Student: One lysine on the target, Autolysin from Clostridium, draws a striking share of the nanobody's polar contacts. Here are the two chains.

Target, Autolysin: MITGWKSINKKWYFFDEEGNKKSGWIQDGTTWYYLDDSGVMKNGLIKDGEASYFTNVNGAIQTGWIKYGENLYYANLNGVVQTGLVNIDGQPYTFSESGQLMNESTLPIKEAFISNLNTNLN

Starting nanobody: EVQLVESGGGLVQAGGSLRLSCAASGFTSGIGPAYWYRQAPGKEREWVAAIMFNGRTDYADSVKGRFTISRDNSKNTVYLQMNSLKPEDTAVYYCNVDSQDSGGYVYDYWGQGTQVTVSS

Structure prediction before any mutation:
Amino acid sequence: MITGWKSINKKWYFFDEEGNKKSGWIQDGTTWYYLDDSGVMKNGLIKDGEASYFTNVNGAIQTGWIKYGENLYYANLNGVVQTGLVNIDGQPYTFSESGQLMNESTLPIKEAFISNLNTNLN
Amino acid sequence: EVQLVESGGGLVQAGGSLRLSCAASGFTSGIGPAYWYRQAPGKEREWVAAIMFNGRTDYADSVKGRFTISRDNSKNTVYLQMNSLKPEDTAVYYCNVDSQDSGGYVYDYWGQGTQVTVSS
């Protein structure tokens, strides 16, 4: 019986203690992962209902400032990608409905605070 | 410059052990999931073992119970402990990792391989 994490052709799957392949959000230790409808762990931008999230190359949920593609995003402490008018560290920022930081933003964001999640994995 | 260098291969008698190392250098964000593959003469490259950043592992059925993949994230190094070696394990062993380059794009990277030869 297969339990725990399984890698097949570089795709990661998770099986519970009863051998069931899981999909959706799972927690392993202190870290949340997202598995698509086929059970494959996802990286990058995750849409789940009305909310969006980012996960890194290891599949782990991200928070804070995120660069993905040519755009900046911000995820709160629960990992939820922010939209509209948001105050971050005392400064206002405006994000599109897709979460992209809009160009009229005000102060420079220190690059050290930005997680870069672009992907070119096969 | 990113680089993966495998070491630890060699000639060993059946039933013996070897420990392979894969030292990663030049990776600004460290390495993500890591893998060992092997390719025997005349055969396709096949997957052997995988390890996530958090230490979770998986193995091909042919090596389960005999091989152990591990990693030391502080050294950006991945290991393969190979016990109870069989002539069928003879192959060039390759390290493969997922990681980000200096531009933030995630790619996979391959080492040059290390030869393991198991004599009967």
């Amino acid at each position: 019986m297969i339990t725990g994490w399984k890698s097949i052709n570089k795709k990661w799957y998770f099986f519970d203690e009863e051998g069931n392949k899981k999909s959706g959000w799972i927690q392993d230790g202190t870290t949340w992962y997202y598995l698509d409808d086929s059970g494959v762990m996802k990286n990058g931008l995750i849409k789940d209902g009305e909310a969006s999230y980012f996960t890194n190359v290891n599949g782990a949920i991200q928070t804070g400032w995120i660069k993905y593609g040519e755009n900046l995003y911000y995820a709160n402490l629960n990992g939820v990608v922010q939209t509209g008018l948001v105050n971050i560290d005392g400064q206002p920022y405006t994000f599109s409905e897709s979460g992209q930081l809009m160009n009229e933003s005000t102060l420079p964001i220190k690059e050290a605070f930005i997680s870069n999640l672009n992907t070119n994995l096969n | 410059e990113v680089q993966l260098v495998e070491s630890g291969g060699g000639l060993v008698q059946a039933g013996g052990s070897l420990r392979l190392s894969c030292a990663a250098s030049g990776f600004t964000s460290g390495i993500g999931p890591a893998y060992w593959y092997r390719q025997a003469p005349g055969k396709e490259r096949e997957w052997v073992a995988a390890i996530m950043f958090n230490g979770r592992t998986d193995y091909a059925d042919s090596v389960k119970g005999r091989f152990t993949i591990s990693r030391d994230n502080s050294k950006n190094t991945v290991y393969l402990q190979m016990n109870s070696l069989k002539p069928e394990d003879t192959a060039v062993y390759y390290c493969n990792v997922d990681s980000q380059d200096s531009g933030g794009y995630v790619y996979d990277y391959w080492g040059q391989g290390t030869q393991v030869t198991v004599s009967s």

Which lysine is it, and what surrounds it?

Tutor: It is the target's Lys10. From the nanobody, Asp98 and Asp108 in CDR3 form salt bridges with it, Asn96 hydrogen-bonds to it, and Tyr35 in CDR1 packs against it. Nearby, the nanobody's Asp58 pairs with the target's Lys6, and its Arg56 with the target's Asp28. Numbers simply count along each chain, not by an antibody scheme. Every complex and every binding outcome we discuss is a computed prediction, not a measurement.

Student: The first candidate makes F53L in CDR2 and Y105H in CDR3. How does it do?

Tutor: It is predicted to bind more weakly, so the starting design remains the reference. There, Phe53 packs on the target's Asn58, while Tyr105 has no steady contact. The model can't place the variant reliably, so its new contacts are unknown. Leucine lacks phenylalanine's flat aromatic ring, which may matter, but the two changes can't be separated.

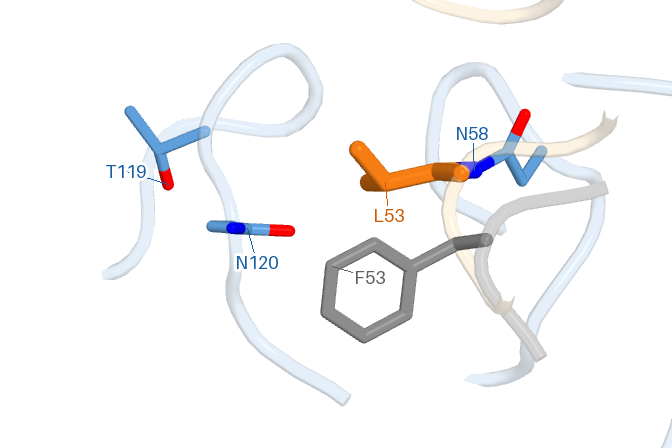
F53L, with the old side chain in gray, the new one in orange and the target's Asn58, Thr119 and Asn120 in blue. Only one of the repeated predictions is pictured each time, with dashes for its possible hydrogen bonds; a bond that most other predictions lack is treated as absent in the text.

Student: Next come A50L in CDR2 and V106N in CDR3. What happens?

Tutor: The modelled interface deteriorates badly, and the reference stands. Ala50 packs on the target's Trp12, and Val106 on its Val57. No dependable pose shows what replaces those contacts. One plausible inference is that polar asparagine is a poor partner for nonpolar Val57; the bulkier Leu50 could be equally to blame.

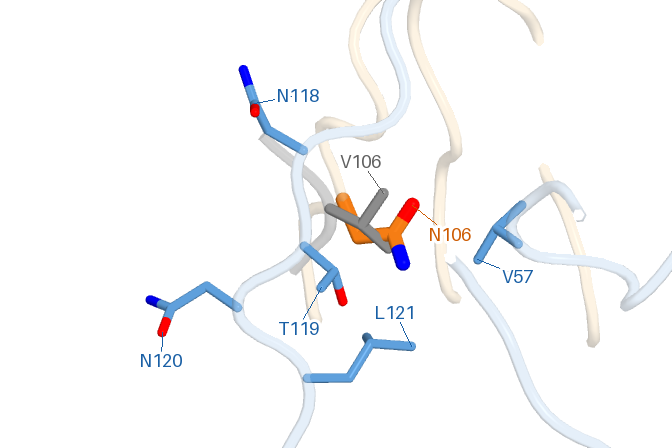
V106N, laid onto the earlier design's pose, near the target's Val57, Asn118, Thr119, Asn120 and Leu121.

Student: What about R56T and Y59W, both in CDR2?

Tutor: This candidate is predicted to bind more weakly, and the reference is unchanged. Arg56 packs on the target's Trp5 and forms a salt bridge with Asp28; Tyr59 makes no steady contact. Threonine carries no charge, so it cannot keep that salt bridge, a likely part of the loss. The variant's pose is too uncertain to show what Trp59 does.

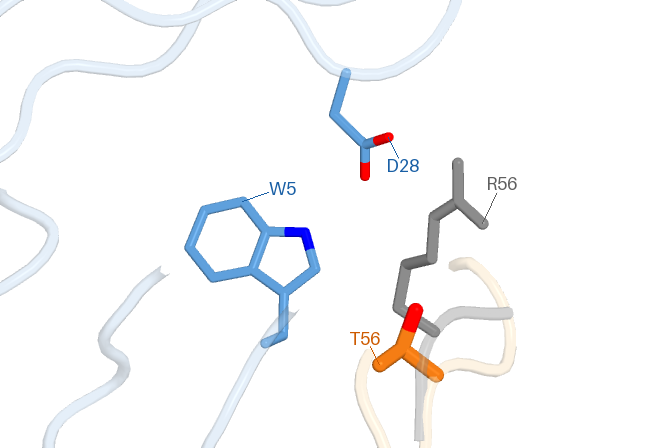
R56T beside the target's Trp5 and Asp28.

Student: Now T28A in CDR1 together with V106F in CDR3?

Tutor: This pair is predicted to bind more tightly and becomes the new reference. Val106 packs only on the target's Val57, whereas Phe106 reaches Asn43, Gly44, Asn56 and Val57. Position 28 goes from no steady contact to a faint touch on Thr119. The backbone of the nanobody's Ser102 also gains a hydrogen bond to Asn118. The larger aromatic side chain probably helps by covering more surface, though T28A was not tested alone.

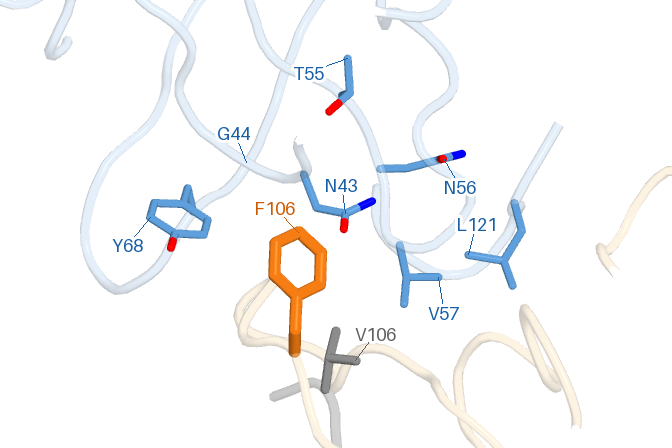
V106F among the target's Asn43, Gly44, Thr55, Asn56, Val57, Tyr68 and Leu121.

Student: From that reference, S29L in CDR1 and M52P in CDR2?

Tutor: Binding is predicted to be much weaker, so both changes are dropped. In the reference, Ser29 hydrogen-bonds to the backbone of the target's Asn118 and packs on Leu121, while Met52 packs on Trp5 and Trp12. Leucine's side chain cannot hydrogen-bond, and proline is shorter and more rigid than methionine. Either could contribute, but without a trustworthy pose the cause stays open.

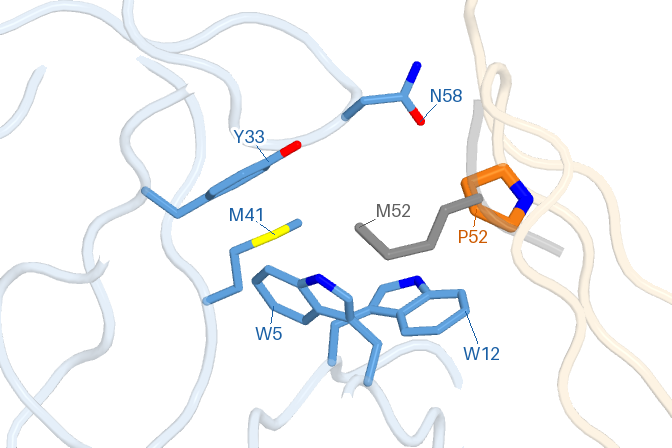
M52P near the target's Trp5, Trp12, Tyr33, Met41 and Asn58.

Student: Then Y35W in CDR1 with N54H in CDR2?

Tutor: The modelled interface improves, and this candidate takes over as the reference. Tyr35 packs on the target's Lys10 and Trp12 and hydrogen-bonds to Trp12. Trp35 keeps the packing but hydrogen-bonds to Ser7 instead. Asn54 gives up a hydrogen bond to Tyr33, as His54 only grazes Thr31, Tyr33 and Asn122. Pro33 also loses its packing on Val57. The gain may come from tryptophan's larger aromatic surface, but the pair was judged together.

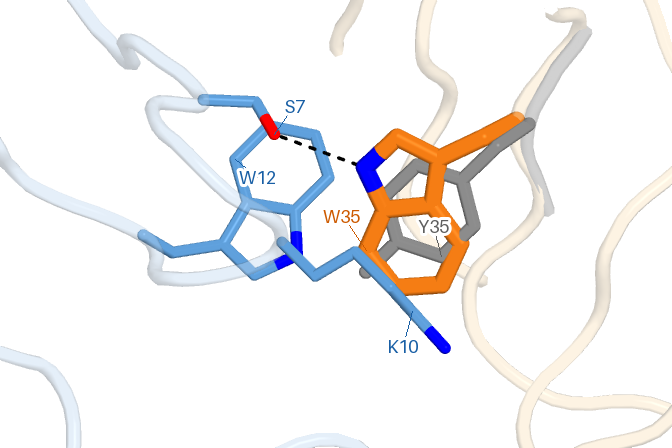
Y35W facing the target's Ser7, Lys10 and Trp12.

Student: Position 35 changes again with W35E, alongside G104Y in CDR3. The target's Lys10 is right there, so does the negative charge help?

Tutor: No, this candidate is predicted to bind far more weakly, and the reference holds. Trp35 packs on Lys10 and Trp12 and hydrogen-bonds to Ser7; Gly104 lightly touches Lys67, Tyr68, Gly69 and Asn118. Glutamate could attract Lys10, but it has no aromatic surface to offer Trp12, which may cost more. Tyr104 might also be at fault, and the uncertain pose doesn't settle it.

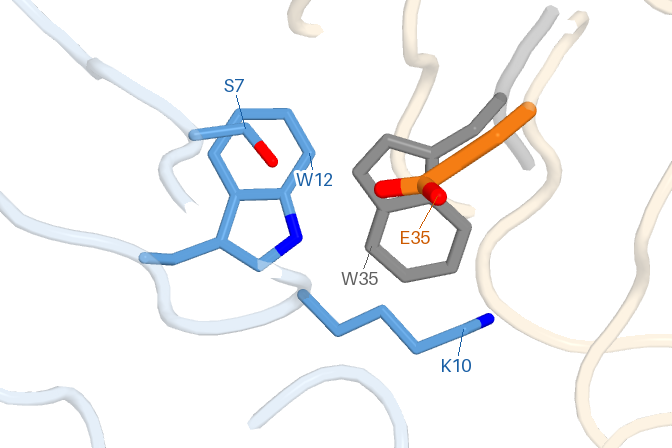
W35E facing the target's Ser7, Lys10 and Trp12.

Student: A50V and F53S, both in CDR2?

Tutor: This candidate falls far behind in predicted binding, and the reference is kept. Ala50 packs on the target's Trp12, and Phe53 on Asn58 and Leu121. Serine is small and polar, so it probably gives up most of Phe53's nonpolar contact. Val50 may add to the damage, but no reliable contacts can be read for either.

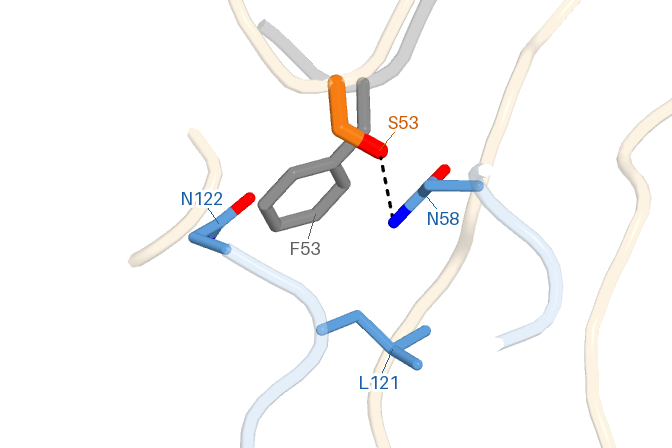
F53S near the target's Asn58, Leu121 and Asn122.

Student: M52N and H54Q, again in CDR2?

Tutor: The pair is predicted to bind much more weakly, so the reference stays put. Here the model does show contacts. Met52 packs on the target's Trp5, Trp12 and Tyr33, while Asn52 keeps only Trp12. Gln54 gains a hydrogen bond to Tyr33, and Pro33 regains packing on Val57, yet neither rescues the design. A shorter, polar side chain seems a poor match for this aromatic group.

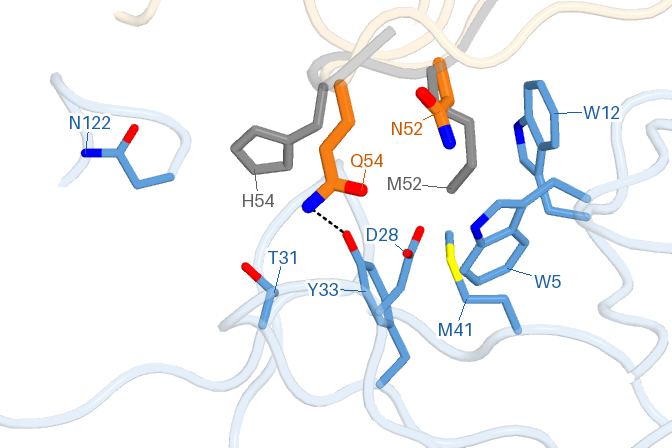
M52N and H54Q near the target's Trp5, Trp12, Asp28, Thr31, Tyr33, Met41 and Asn122.

Student: W35Y and F106V would restore the starting residues at both positions. What is the verdict?

Tutor: The interface deteriorates sharply in the model, and neither reversal is kept. Tyr35 recovers its hydrogen bond to the target's Trp12 but loses the one to Ser7. Val106 retains only Val57, where Phe106 also covers Asn43, Gly44, Asn56 and Tyr68. Gln100 loses a hydrogen bond to the backbone of Val57 as well. Lost aromatic surface is a fair explanation, with the two shares unknown.

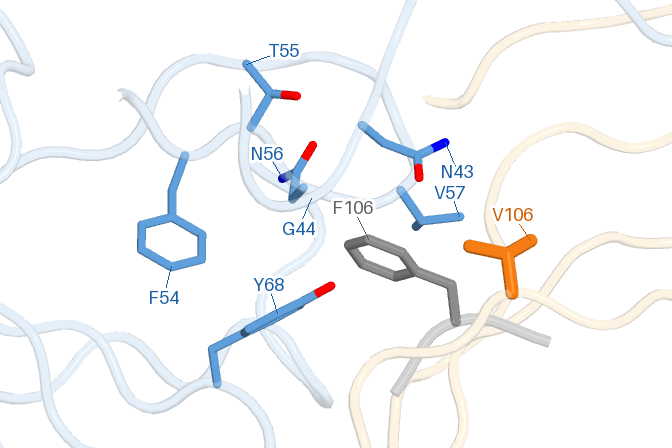
F106V near the target's Asn43, Gly44, Phe54, Thr55, Asn56, Val57 and Tyr68.

Student: M52V in CDR2 with Y105F in CDR3?

Tutor: Together they are predicted to bind far more weakly; the reference remains. Met52 packs on the target's Trp5, Trp12 and Tyr33, and Tyr105 now packs on Gly69. Valine is nonpolar but shorter than methionine, so it may not reach all three aromatic residues. The pose is too doubtful to confirm that, or to clear Phe105.

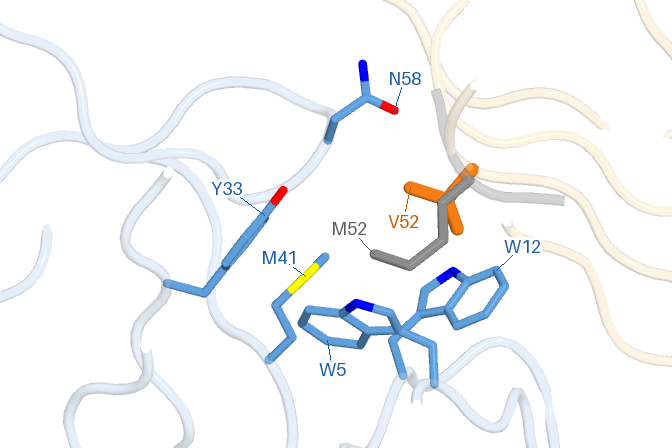
M52V near the target's Trp5, Trp12, Tyr33, Met41 and Asn58.

Student: And S99T with G103Y, both in CDR3?

Tutor: Tighter binding is predicted, and the pair joins the reference. Gly103 has a backbone-to-backbone hydrogen bond with the target's Gly69. Tyr103 keeps it and adds packing on Lys67 and Gly69. Position 99 merely brushes Val57 before and after, and Phe53 gains packing on Asn122. The added tyrosine side chain is the likelier source of the gain, though not an isolated one.

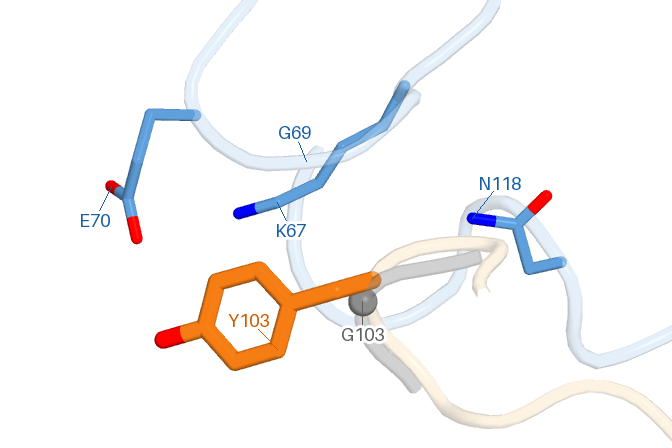
G103Y near the target's Lys67, Gly69, Glu70 and Asn118.

Student: S29R and P33I, both in CDR1?

Tutor: The modelled interface deteriorates greatly, so the reference is untouched. Arg29 keeps Ser29's packing on the target's Thr119 and Leu121 and adds Asn118. Ile33 keeps Pro33's packing on Trp12 and Asn58 and adds a backbone hydrogen bond to Asn58. The losses lie elsewhere: Trp35 no longer packs on Trp12, and Asp98 loses its salt bridge with Lys10. Losing that charge pairing may explain much of the drop.

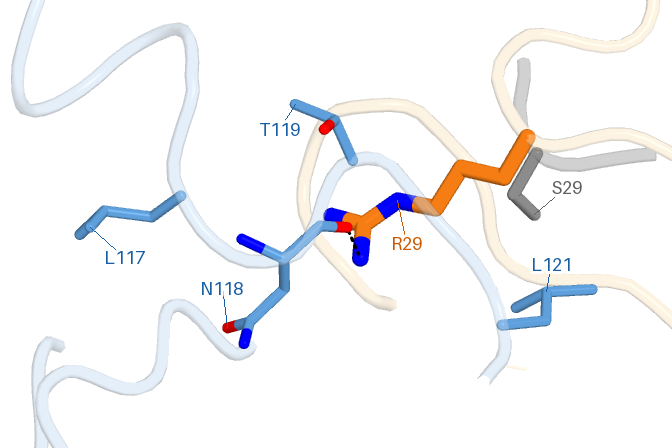
S29R near the target's Leu117, Asn118, Thr119 and Leu121.

Student: I51T in CDR2 and Y105V in CDR3?

Tutor: This one is also predicted to bind far more weakly, and it is set aside. Position 51 just touches the target's Trp12 either way. Tyr105 packs on Tyr68 and Gly69, but Val105 only skims them, perhaps because it is smaller and not aromatic. Ser29 also loses packing on Thr119, and Phe53 on Asn122. These contact losses look modest for so large a drop.

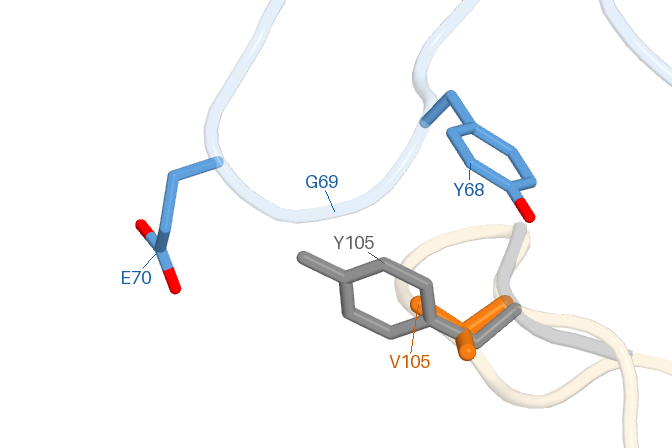
Y105V near the target's Tyr68, Gly69 and Glu70.

Student: S29L returns, this time with F106I in CDR3?

Tutor: Predicted binding drops steeply, and the reference survives. Ser29 packs on the target's Thr119 and Leu121, and Phe106 on Asn43, Gly44, Asn56 and Val57. Isoleucine is nonpolar but lacks the aromatic ring, which may leave part of that surface uncovered. With no firm pose, Leu29 could be just as responsible.

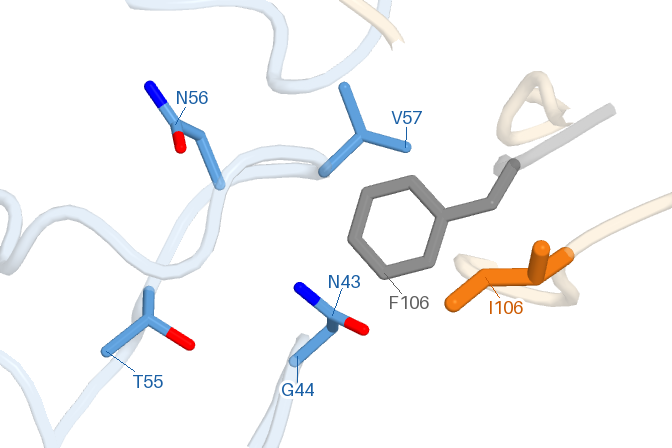
F106I near the target's Asn43, Gly44, Thr55, Asn56 and Val57.

Student: Finally, S29R with Y105M?

Tutor: Predicted binding is essentially unchanged, so the reference is retained. Arg29 still packs on the target's Thr119 and Leu121, and Met105 on Tyr68 and Gly69. Gln100 trades packing on Leu121 for Asn56, Phe106 gains Tyr68, and Ser102 loses its backbone hydrogen bond to Asn118. Those gains and losses may roughly cancel.

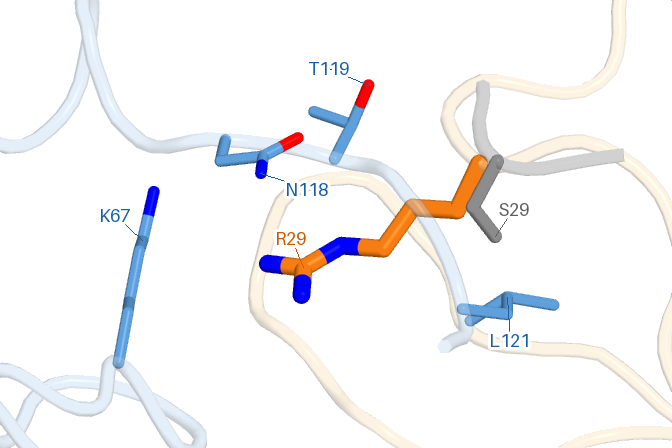
S29R near the target's Lys67, Asn118, Thr119 and Leu121.

Student: So which design finishes best?

Tutor: The one carrying T28A, Y35W, N54H, S99T, G103Y and V106F. It is predicted to bind far more tightly than the starting design, though confidence in its modelled interface is only moderate.

Final nanobody: EVQLVESGGGLVQAGGSLRLSCAASGFASGIGPAWWYRQAPGKEREWVAAIMFHGRTDYADSVKGRFTISRDNSKNTVYLQMNSLKPEDTAVYYCNVDTQDSYGYFYDYWGQGTQVTVSS

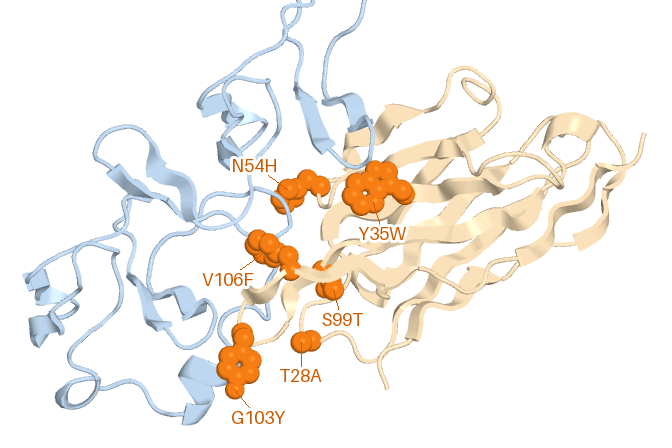
The whole final complex, with the target in pale blue, the nanobody in pale orange and the side chains that differ from the start as orange spheres.

Student: What does this target want from a binder, then?

Tutor: The predictions favor broad aromatic side chains at 35 and 106: tryptophan facing the target's Lys10 and Trp12, and phenylalanine over Asn43, Gly44, Asn56 and Val57. Glutamate or tyrosine at 35, and asparagine, valine or isoleucine at 106, all appear in candidates that rank lower in the predictions, always with a partner change.

In CDR2, keep Met52 against the aromatic cluster of Trp5, Trp12 and Tyr33; proline, asparagine and valine all coincide with large predicted losses. Keep Phe53 too, since candidates with leucine or serine there are predicted to bind more weakly, and keep position 50 small beside Trp12. Arg56 suits Asp28, and an uncharged replacement looks unwise.

In CDR3, Tyr103 seems useful near Lys67 and Gly69. Position 105 tolerates tyrosine or methionine, while histidine, phenylalanine and valine come with predicted losses that may belong to their partners. In CDR1, arginine at 29 is tolerated in one pairing but not in the other, which casts suspicion on P33I; leucine at 29 does poorly in both of its pairings.

Finally, preserve the negative charges: Asp98 and Asp108 for Lys10, and Asp58 for Lys6. None was replaced directly, so that advice rests on their modelled contacts and on simple charge matching.